Substitutions in a nanobody against a Chloroflexota virulence factor domain-containing protein

Target sequence: MTKVQIISWRDIPVQVRVKNGRFRQSQKLSSRFQQTVYRAAYRDKAIYGDAYREEWTLSKWQGREGEGGDVLTAVSAELEAAYNDERLDQLARNKGYEPHDN

Starting nanobody: QVQLVESGGGLVQAGGSLRLSCAASGSISSLNAVGWYRQAPGKQRELVAVIIDGDYTMYADSVEGRSTISSDNAKNTVYLQLSSLKPEDTAVYYCNADELSEDSVYPLYKYWGQGTQVTVSS

Folding the sequences together gives this model.
Amino acid sequence: MTKVQIISWRDIPVQVRVKNGRFRQSQKLSSRFQQTVYRAAYRDKAIYGDAYREEWTLSKWQGREGEGGDVLTAVSAELEAAYNDERLDQLARNKGYEPHDN
Amino acid sequence: QVQLVESGGGLVQAGGSLRLSCAASGSISSLNAVGWYRQAPGKQRELVAVIIDGDYTMYADSVEGRSTISSDNAKNTVYLQLSSLKPEDTAVYYCNADELSEDSVYPLYKYWGQGTQVTVSS
């Protein structure tokens, strides 16, 4: 069983990590995610100080069936689809946080 | 791991132009983002421009329309072209790069150069 971890800045994902036995691999999401981090951090003035570095988070490792490389590709594609441009724009405008009622 | 060296600063008259260079010791294509920041005496350091994955650019409001950030992967160098310079642009300009790590407590490494002085005379 492959384990999956997501690296985020606040509520904005940027990278997926997988592990399965000795297999280790990571993949950055498309650049629009990192663009959204910069937009959000600039709006909150976080990009000027240590807060930017300290707001990075790693999710718990979660199990997923499949081979490591296939899981990495699938999870990355799911995140690309779930975080459409409208959702990313809202995250940027809200300083990297999802709306309260979600 | 990655070292950044800025160059191209100097003394220039108002209305003039400069091109700053940030040379990296490794491939810039492995970095998440490369940016320019500046700090004037008595002020907080501020973002000037950033280029993400060699393609997407973002500019601070204070320099939008007067600056261009670009990258040259073959030379492992990121450039900042500044034009229509004003005395308010006088600062030390720093190159900065971000790299995501697989195995650290902090998933992001930041690399800073030593800075290059830009002085704009009236």

The site on this Chloroflexota protein spans a helical face, including Gln34, Gln35, Tyr38, Tyr42 and Tyr52, and strands carrying Gln15, Arg17, Lys28 and Trp56. All structures and binding outcomes here come from prediction, and none is measured. Numbering is sequential along each chain, not by an antibody scheme. Each step alters the template, the best nanobody so far.

Q: In the binder's CDR3, Ser101 makes a backbone hydrogen bond to target Arg17. Does binding get worse or better with serine 101 to proline?

A: Better, most likely. Pro101 bonds through its backbone to target Gln15 as well as Arg17, and binder Ser104 and Tyr106 gain backbone bonds to Arg17. Proline may stiffen the loop in a suitable shape. This becomes the template.

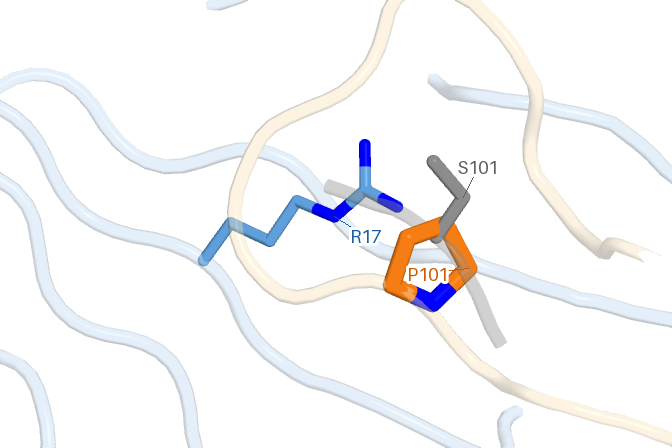
Serine 101 to proline beside target Arg17, with the old side chain gray, the new one orange and target residues blue. Each close-up shows one of several predicted models, with close polar atoms joined by dashes; the text counts only contacts that most of the models share.

Q: CDR2's Ile52 packs against target Gln34, Gln35 and Tyr38. Is the binder improved by isoleucine 52 to histidine?

A: It appears not; predicted binding worsens greatly. Histidine reaches target Ser31 but leaves Gln35. A flat, polar ring probably fits this helix less well than a branched hydrocarbon.

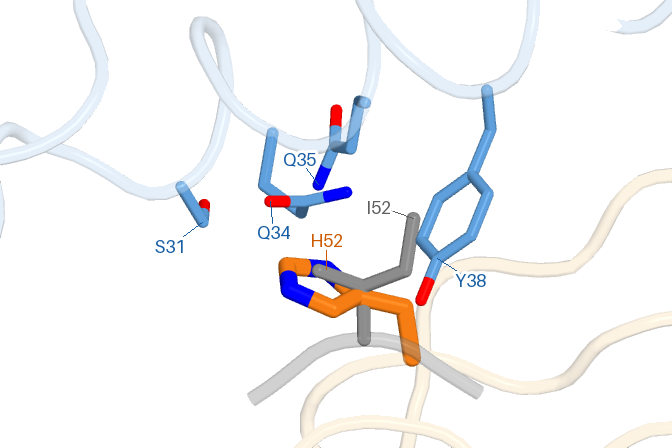
Isoleucine 52 to histidine, with target Ser31, Gln34, Gln35 and Tyr38.

Q: CDR2's Asp53 forms a salt bridge with target Lys28 and touches Ser31, while CDR3's Ser104 has its backbone bond to Arg17. Aspartate 53 to threonine with serine 104 to tryptophan: good idea or bad?

A: Bad idea; predicted binding drops sharply. Thr53 makes no lasting contact, and Trp104 trades the bond for packing on target Ile7. Either loss could be responsible.

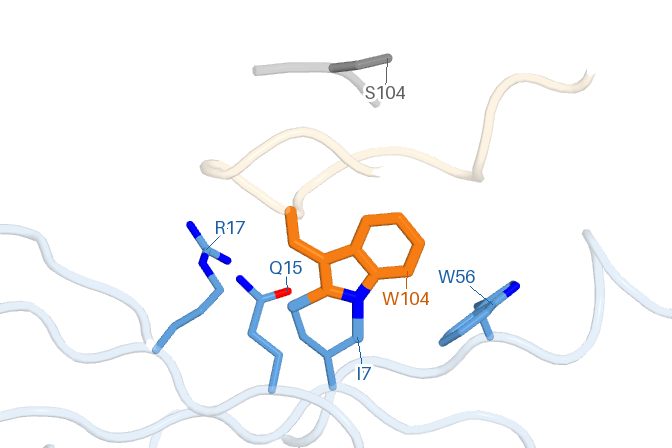
Serine 104 to tryptophan near target Ile7, Gln15, Arg17 and Trp56, with the old binder overlaid on the new pose.

Q: Would aspartate 53 to leucine, at the binder's bridge to target Lys28, strengthen, weaken or preserve binding?

A: It weakens it greatly, by this estimate. Leucine touches target Ser31 and Gln35 but cannot pair with lysine, and the nanobody shifts position. The charge probably helps anchor it.

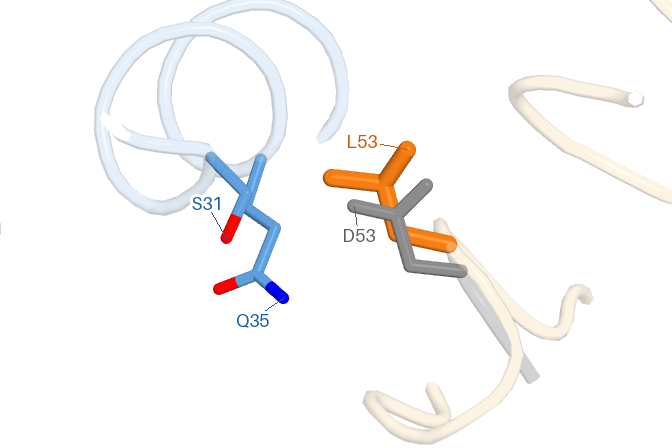
Aspartate 53 to leucine near target Ser31 and Gln35, with the old binder overlaid on the new pose.

Q: Binder Ser104 and Tyr106 both bond to target Arg17 through their backbones. Predict the consequence of serine 104 to aspartate with tyrosine 106 to leucine.

A: Probably much weaker engagement. Asp104 forms salt bridges with target Arg17 and Arg24, and Leu106 lies against Thr57 and Leu58. Yet both backbone bonds go, as does binder Pro101's to Gln15, suggesting that loop shape outweighs new charge pairs.

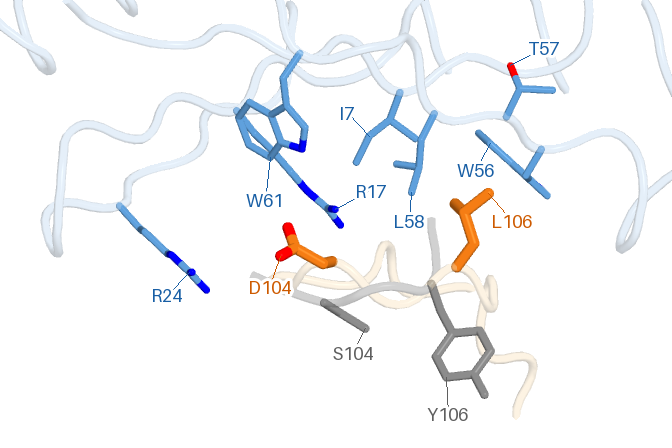
Serine 104 to aspartate and tyrosine 106 to leucine, with target residues including Arg17, Arg24, Thr57 and Leu58.

Q: Binder Asp53 pairs with target Lys28 and touches Ser31. Is the aspartate 53 to glutamate variant predicted to be the better binder?

A: No, predicted comparable. Glutamate keeps both contacts, so charge seems to matter more than length. The template retains aspartate.

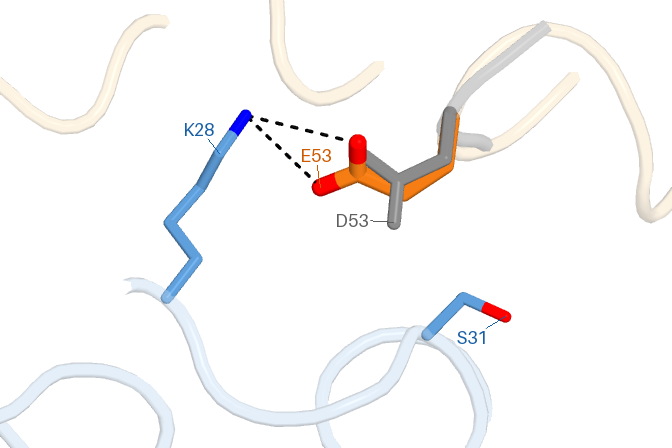
Aspartate 53 to glutamate, with target Lys28 and Ser31.

Q: Binder Ser104 holds target Arg17 by a backbone bond. Does binding get worse or better with serine 104 to lysine?

A: Much worse, most likely. Lysine finds no stable partner, and the backbone bonds from binder Tyr106 to Arg17 and Pro101 to Gln15 vanish. Every replacement of this serine so far accompanies lost loop bonds, hinting that it supports the loop's shape.

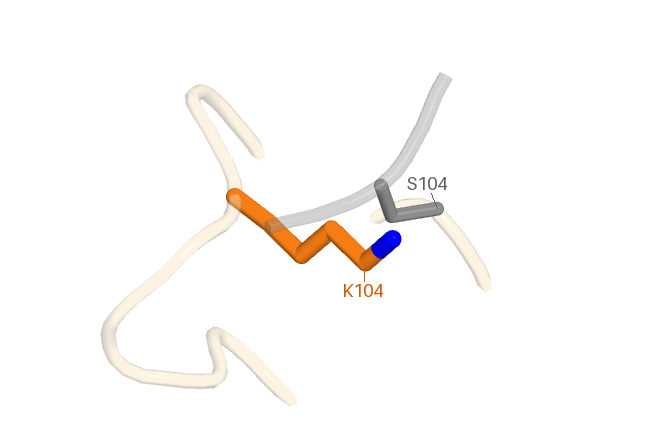
Serine 104 to lysine, with the old binder overlaid on the new pose and no target residue near enough to draw.

Q: CDR1's Ala33 rests against target Tyr38. Is the binder improved by alanine 33 to isoleucine?

A: It appears not; predicted binding falls steeply. Isoleucine adds contact with target Gln34, but binder Pro101 and Tyr106 release Arg17. The extra bulk may displace CDR3.

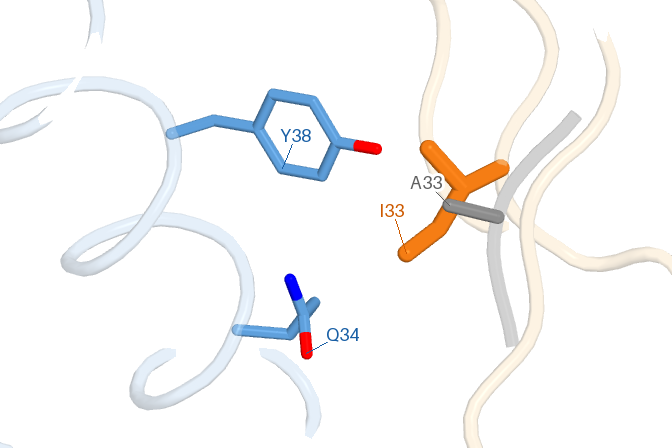
Alanine 33 to isoleucine, with target Gln34 and Tyr38.

Q: Binder Ile52 sits against target Gln34, Gln35 and Tyr38. Isoleucine 52 to tyrosine: good idea or bad?

A: Bad idea; modelled binding drops a long way. The new ring touches target Ser31 and Gln34 but misses Gln35 and Tyr38. Like histidine, it seems the wrong shape.

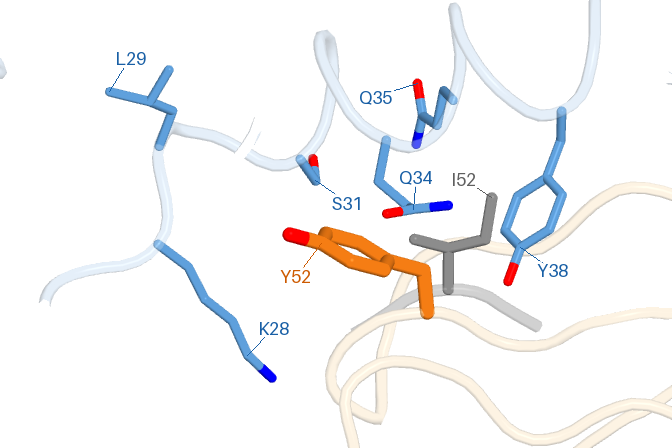
Isoleucine 52 to tyrosine, with target residues including Ser31, Gln34, Gln35 and Tyr38.

Q: Binder Ile52 packs on that same helix, and Pro101 bonds to target Gln15 and Arg17. Would isoleucine 52 to threonine with proline 101 to glycine strengthen, weaken or preserve binding?

A: The pair weakens it greatly, by this estimate. Threonine keeps only target Tyr38, and glycine only Arg17. Thinner packing and a looser loop may both contribute.

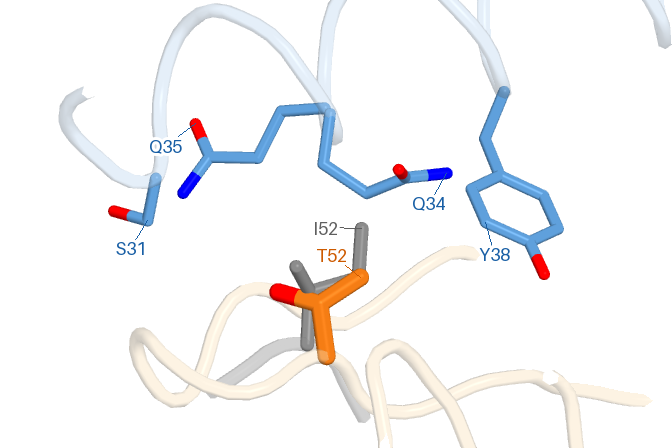
Isoleucine 52 to threonine, with target Ser31, Gln34, Gln35 and Tyr38.

Q: In CDR3, Glu102 grazes target Gln15, Arg17 and Ser26, and Leu108 packs against Trp56. Predict the consequence of glutamate 102 to tyrosine with leucine 108 to phenylalanine.

A: Probably weaker engagement. Tyr102 meets target Ser26 and Phe108 adds Tyr52, but binder Pro101 and Tyr106 each lose a backbone bond. Either ring might disturb the loop.

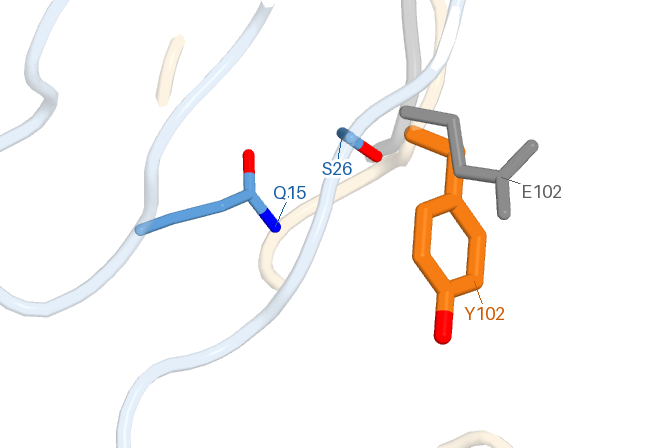
Glutamate 102 to tyrosine, with target Gln15 and Ser26.

Q: CDR3's Leu100 packs against target Val14, Lys28 and Trp56, with a backbone bond to Gln15. Is the leucine 100 to arginine variant predicted to be the better binder?

A: No, predicted worse. Arginine hydrogen-bonds to target Gln15, Gln34 and Lys28, but binder Pro101 and Tyr106 lose their backbone bonds. The longer side chain may unseat its neighbors.

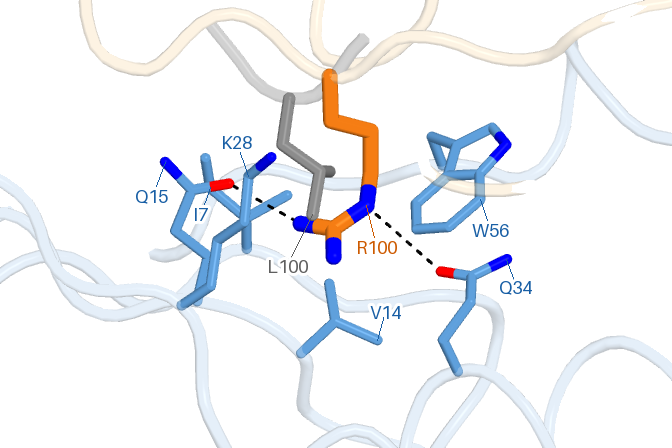
Leucine 100 to arginine, with target residues including Val14, Gln15, Lys28, Gln34 and Trp56.

Q: CDR3's Asp98 hydrogen-bonds to target Tyr38 and Tyr52, and Leu100 packs by Val14 and Trp56. Does binding get worse or better with aspartate 98 to arginine plus leucine 100 to asparagine?

A: Much worse, most likely. No reliable pose emerges, so contacts cannot explain the result. Reversing the charge and removing a hydrophobic side chain are both plausible causes.

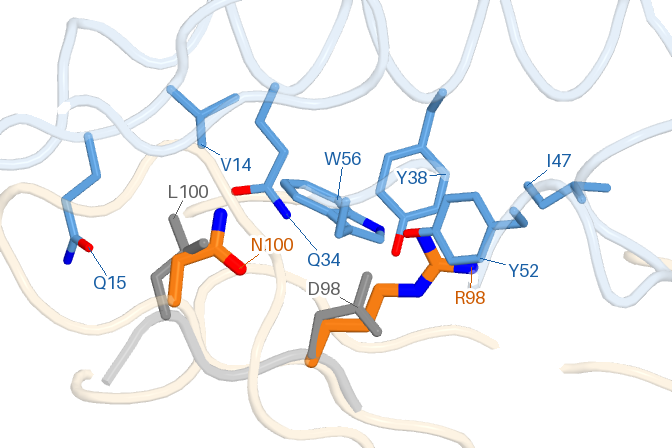
Aspartate 98 to arginine and leucine 100 to asparagine, overlaid on the earlier pose near target Val14, Tyr38, Tyr52 and Trp56.

Q: In CDR3, Val105 just brushes target Leu58, and Lys110 lies against target Tyr52. Is the binder improved by valine 105 to proline with lysine 110 to isoleucine?

A: It appears so, in the prediction. Pro105 stays peripheral, while Ile110 packs against target Arg53. Stiffening the loop or removing a positive charge near that arginine could help, but the effects cannot be separated. Both enter the template.

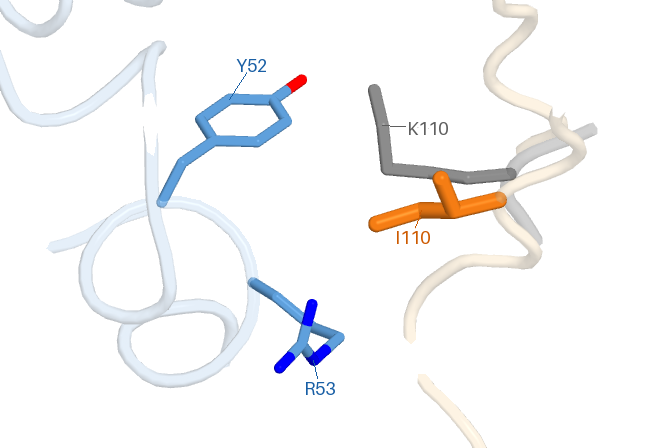
Lysine 110 to isoleucine, with target Tyr52 and Arg53.

Q: CDR2's Tyr56 packs against target Gln35, and CDR3's Glu102 skims Gln15, Arg17 and Ser26. Tyrosine 56 to tryptophan with glutamate 102 to arginine: good idea or bad?

A: Neither, really. Predicted binding holds steady. The tryptophan adds a hydrogen bond to target Gln35 and contact with Arg39, while Arg102 remains marginal. Neither is kept.

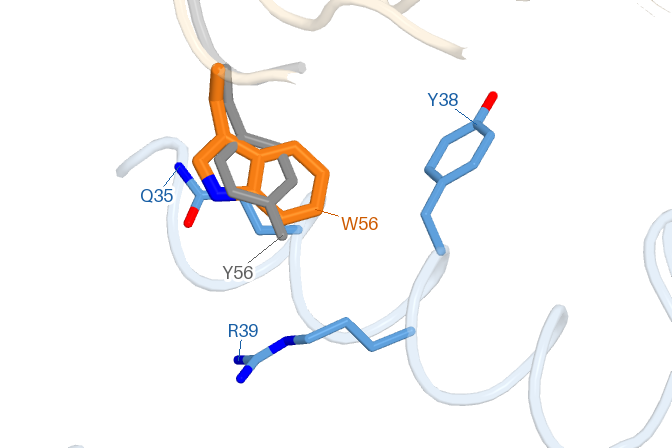
Tyrosine 56 to tryptophan, with target Gln35, Tyr38 and Arg39.

Q: Binder Leu100 nestles among target Val14, Lys28 and Trp56. Would leucine 100 to tyrosine strengthen, weaken or preserve binding?

A: It weakens it, by this estimate. Tyrosine adds packing on target Gln15 and a hydrogen bond to Gln34, but binder Pro101 loses its bond to Gln15. As with arginine, extra size seems to cost the neighboring backbone its hold.

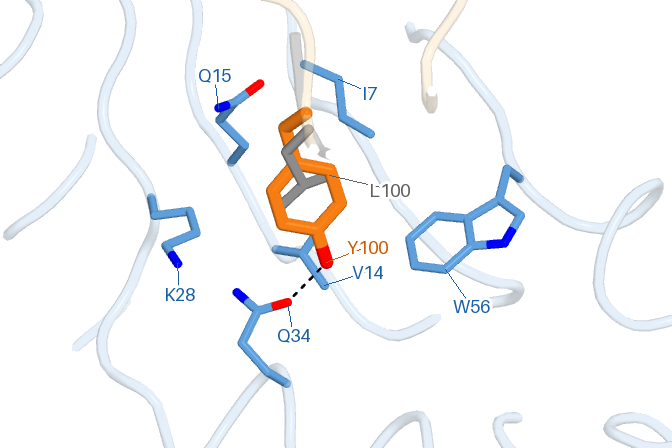
Leucine 100 to tyrosine, with target residues including Val14, Gln15, Lys28, Gln34 and Trp56.

Q: Binder Asp98 hydrogen-bonds to target Tyr38 and Tyr52 and packs against the latter. Predict the consequence of aspartate 98 to glutamate.

A: Probably stronger engagement. Glutamate keeps those contacts, adds a hydrogen bond to target Gln34 and packs against Tyr38. The extra methylene apparently improves the acid's reach. It joins the template.

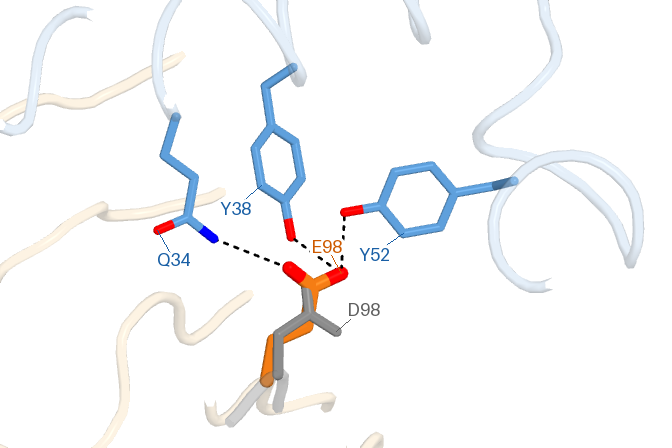
Aspartate 98 to glutamate, with target Gln34, Tyr38 and Tyr52.

Q: Binder Tyr56 still rests on target Gln35. Is tyrosine 56 to tryptophan, on its own, predicted to give the better binder?

A: No, predicted comparable. Tryptophan again bonds to Gln35 and reaches target Arg39, but binder Glu98 loses its bond to Gln34. Either ring seems acceptable, and tyrosine stays.

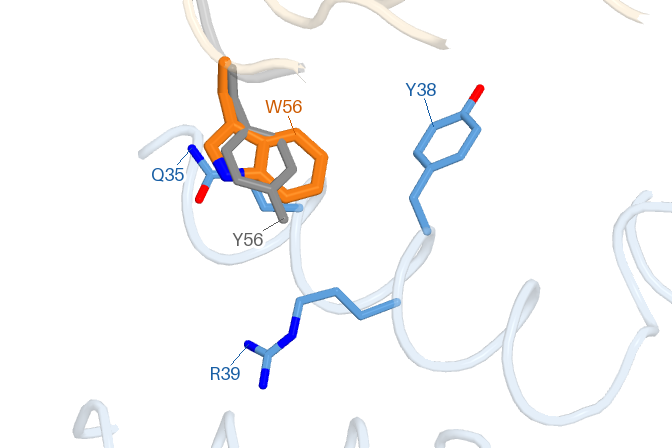
Tyrosine 56 to tryptophan, with target Gln35, Tyr38 and Arg39.

Q: Binder Glu98 bonds to target Gln34, Tyr38 and Tyr52, and Pro101 to Gln15 and Arg17. Does binding get worse or better with glutamate 98 to leucine plus proline 101 to tryptophan?

A: Much worse, most likely. Leucine merely packs against target Trp56, and Trp101 hardly meets Gln15. Both positions lose their hydrogen bonds, so either could be the cause.

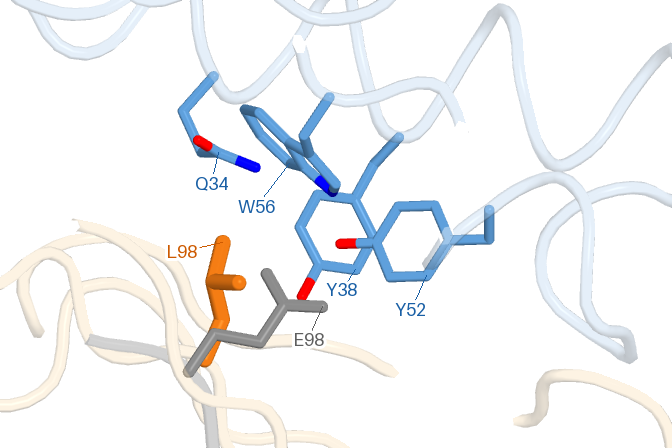
Glutamate 98 to leucine, with target Gln34, Tyr38, Tyr52 and Trp56.

The best design overall carries Glu98, Pro101, Pro105 and Ile110. It is predicted to bind far better than the starting nanobody, with a confidently modelled interface.

Final nanobody: QVQLVESGGGLVQAGGSLRLSCAASGSISSLNAVGWYRQAPGKQRELVAVIIDGDYTMYADSVEGRSTISSDNAKNTVYLQLSSLKPEDTAVYYCNAEELPEDSPYPLYIYWGQGTQVTVSS

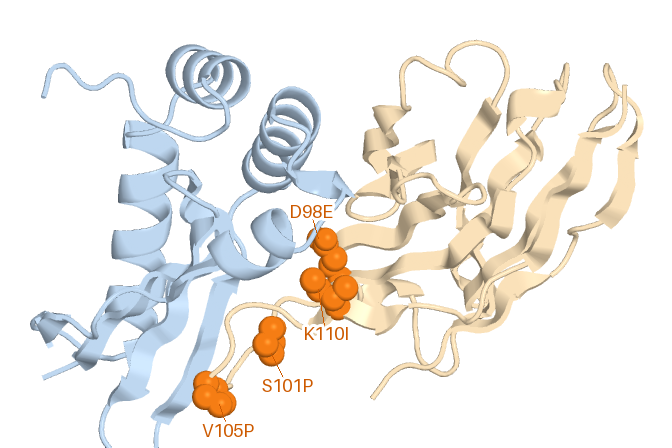
The final complex, with the target pale blue, the binder pale orange and side chains that differ from the start as orange spheres.

Against the target's helices, the predictions favor glutamate at binder position 98 for Gln34, Tyr38 and Tyr52, isoleucine at 52, a small alanine at 33, and either tyrosine or tryptophan at 56. Binder Leu47, Val50 and Met58 add untested packing around target Tyr38 and Tyr42. Target Lys28 calls for an acid at binder position 53.

Against the strands, they favor leucine at binder position 100, proline at 101 and serine at 104, in a loop whose backbone bonds to target Gln15 and Arg17. Binder Pro105 and Ile110 are supported only as a pair. They argue against rings at binder position 52, extra bulk at 33 or 100, losing the charge at 53, and new side-chain contacts that cost CDR3 its backbone hydrogen bonds.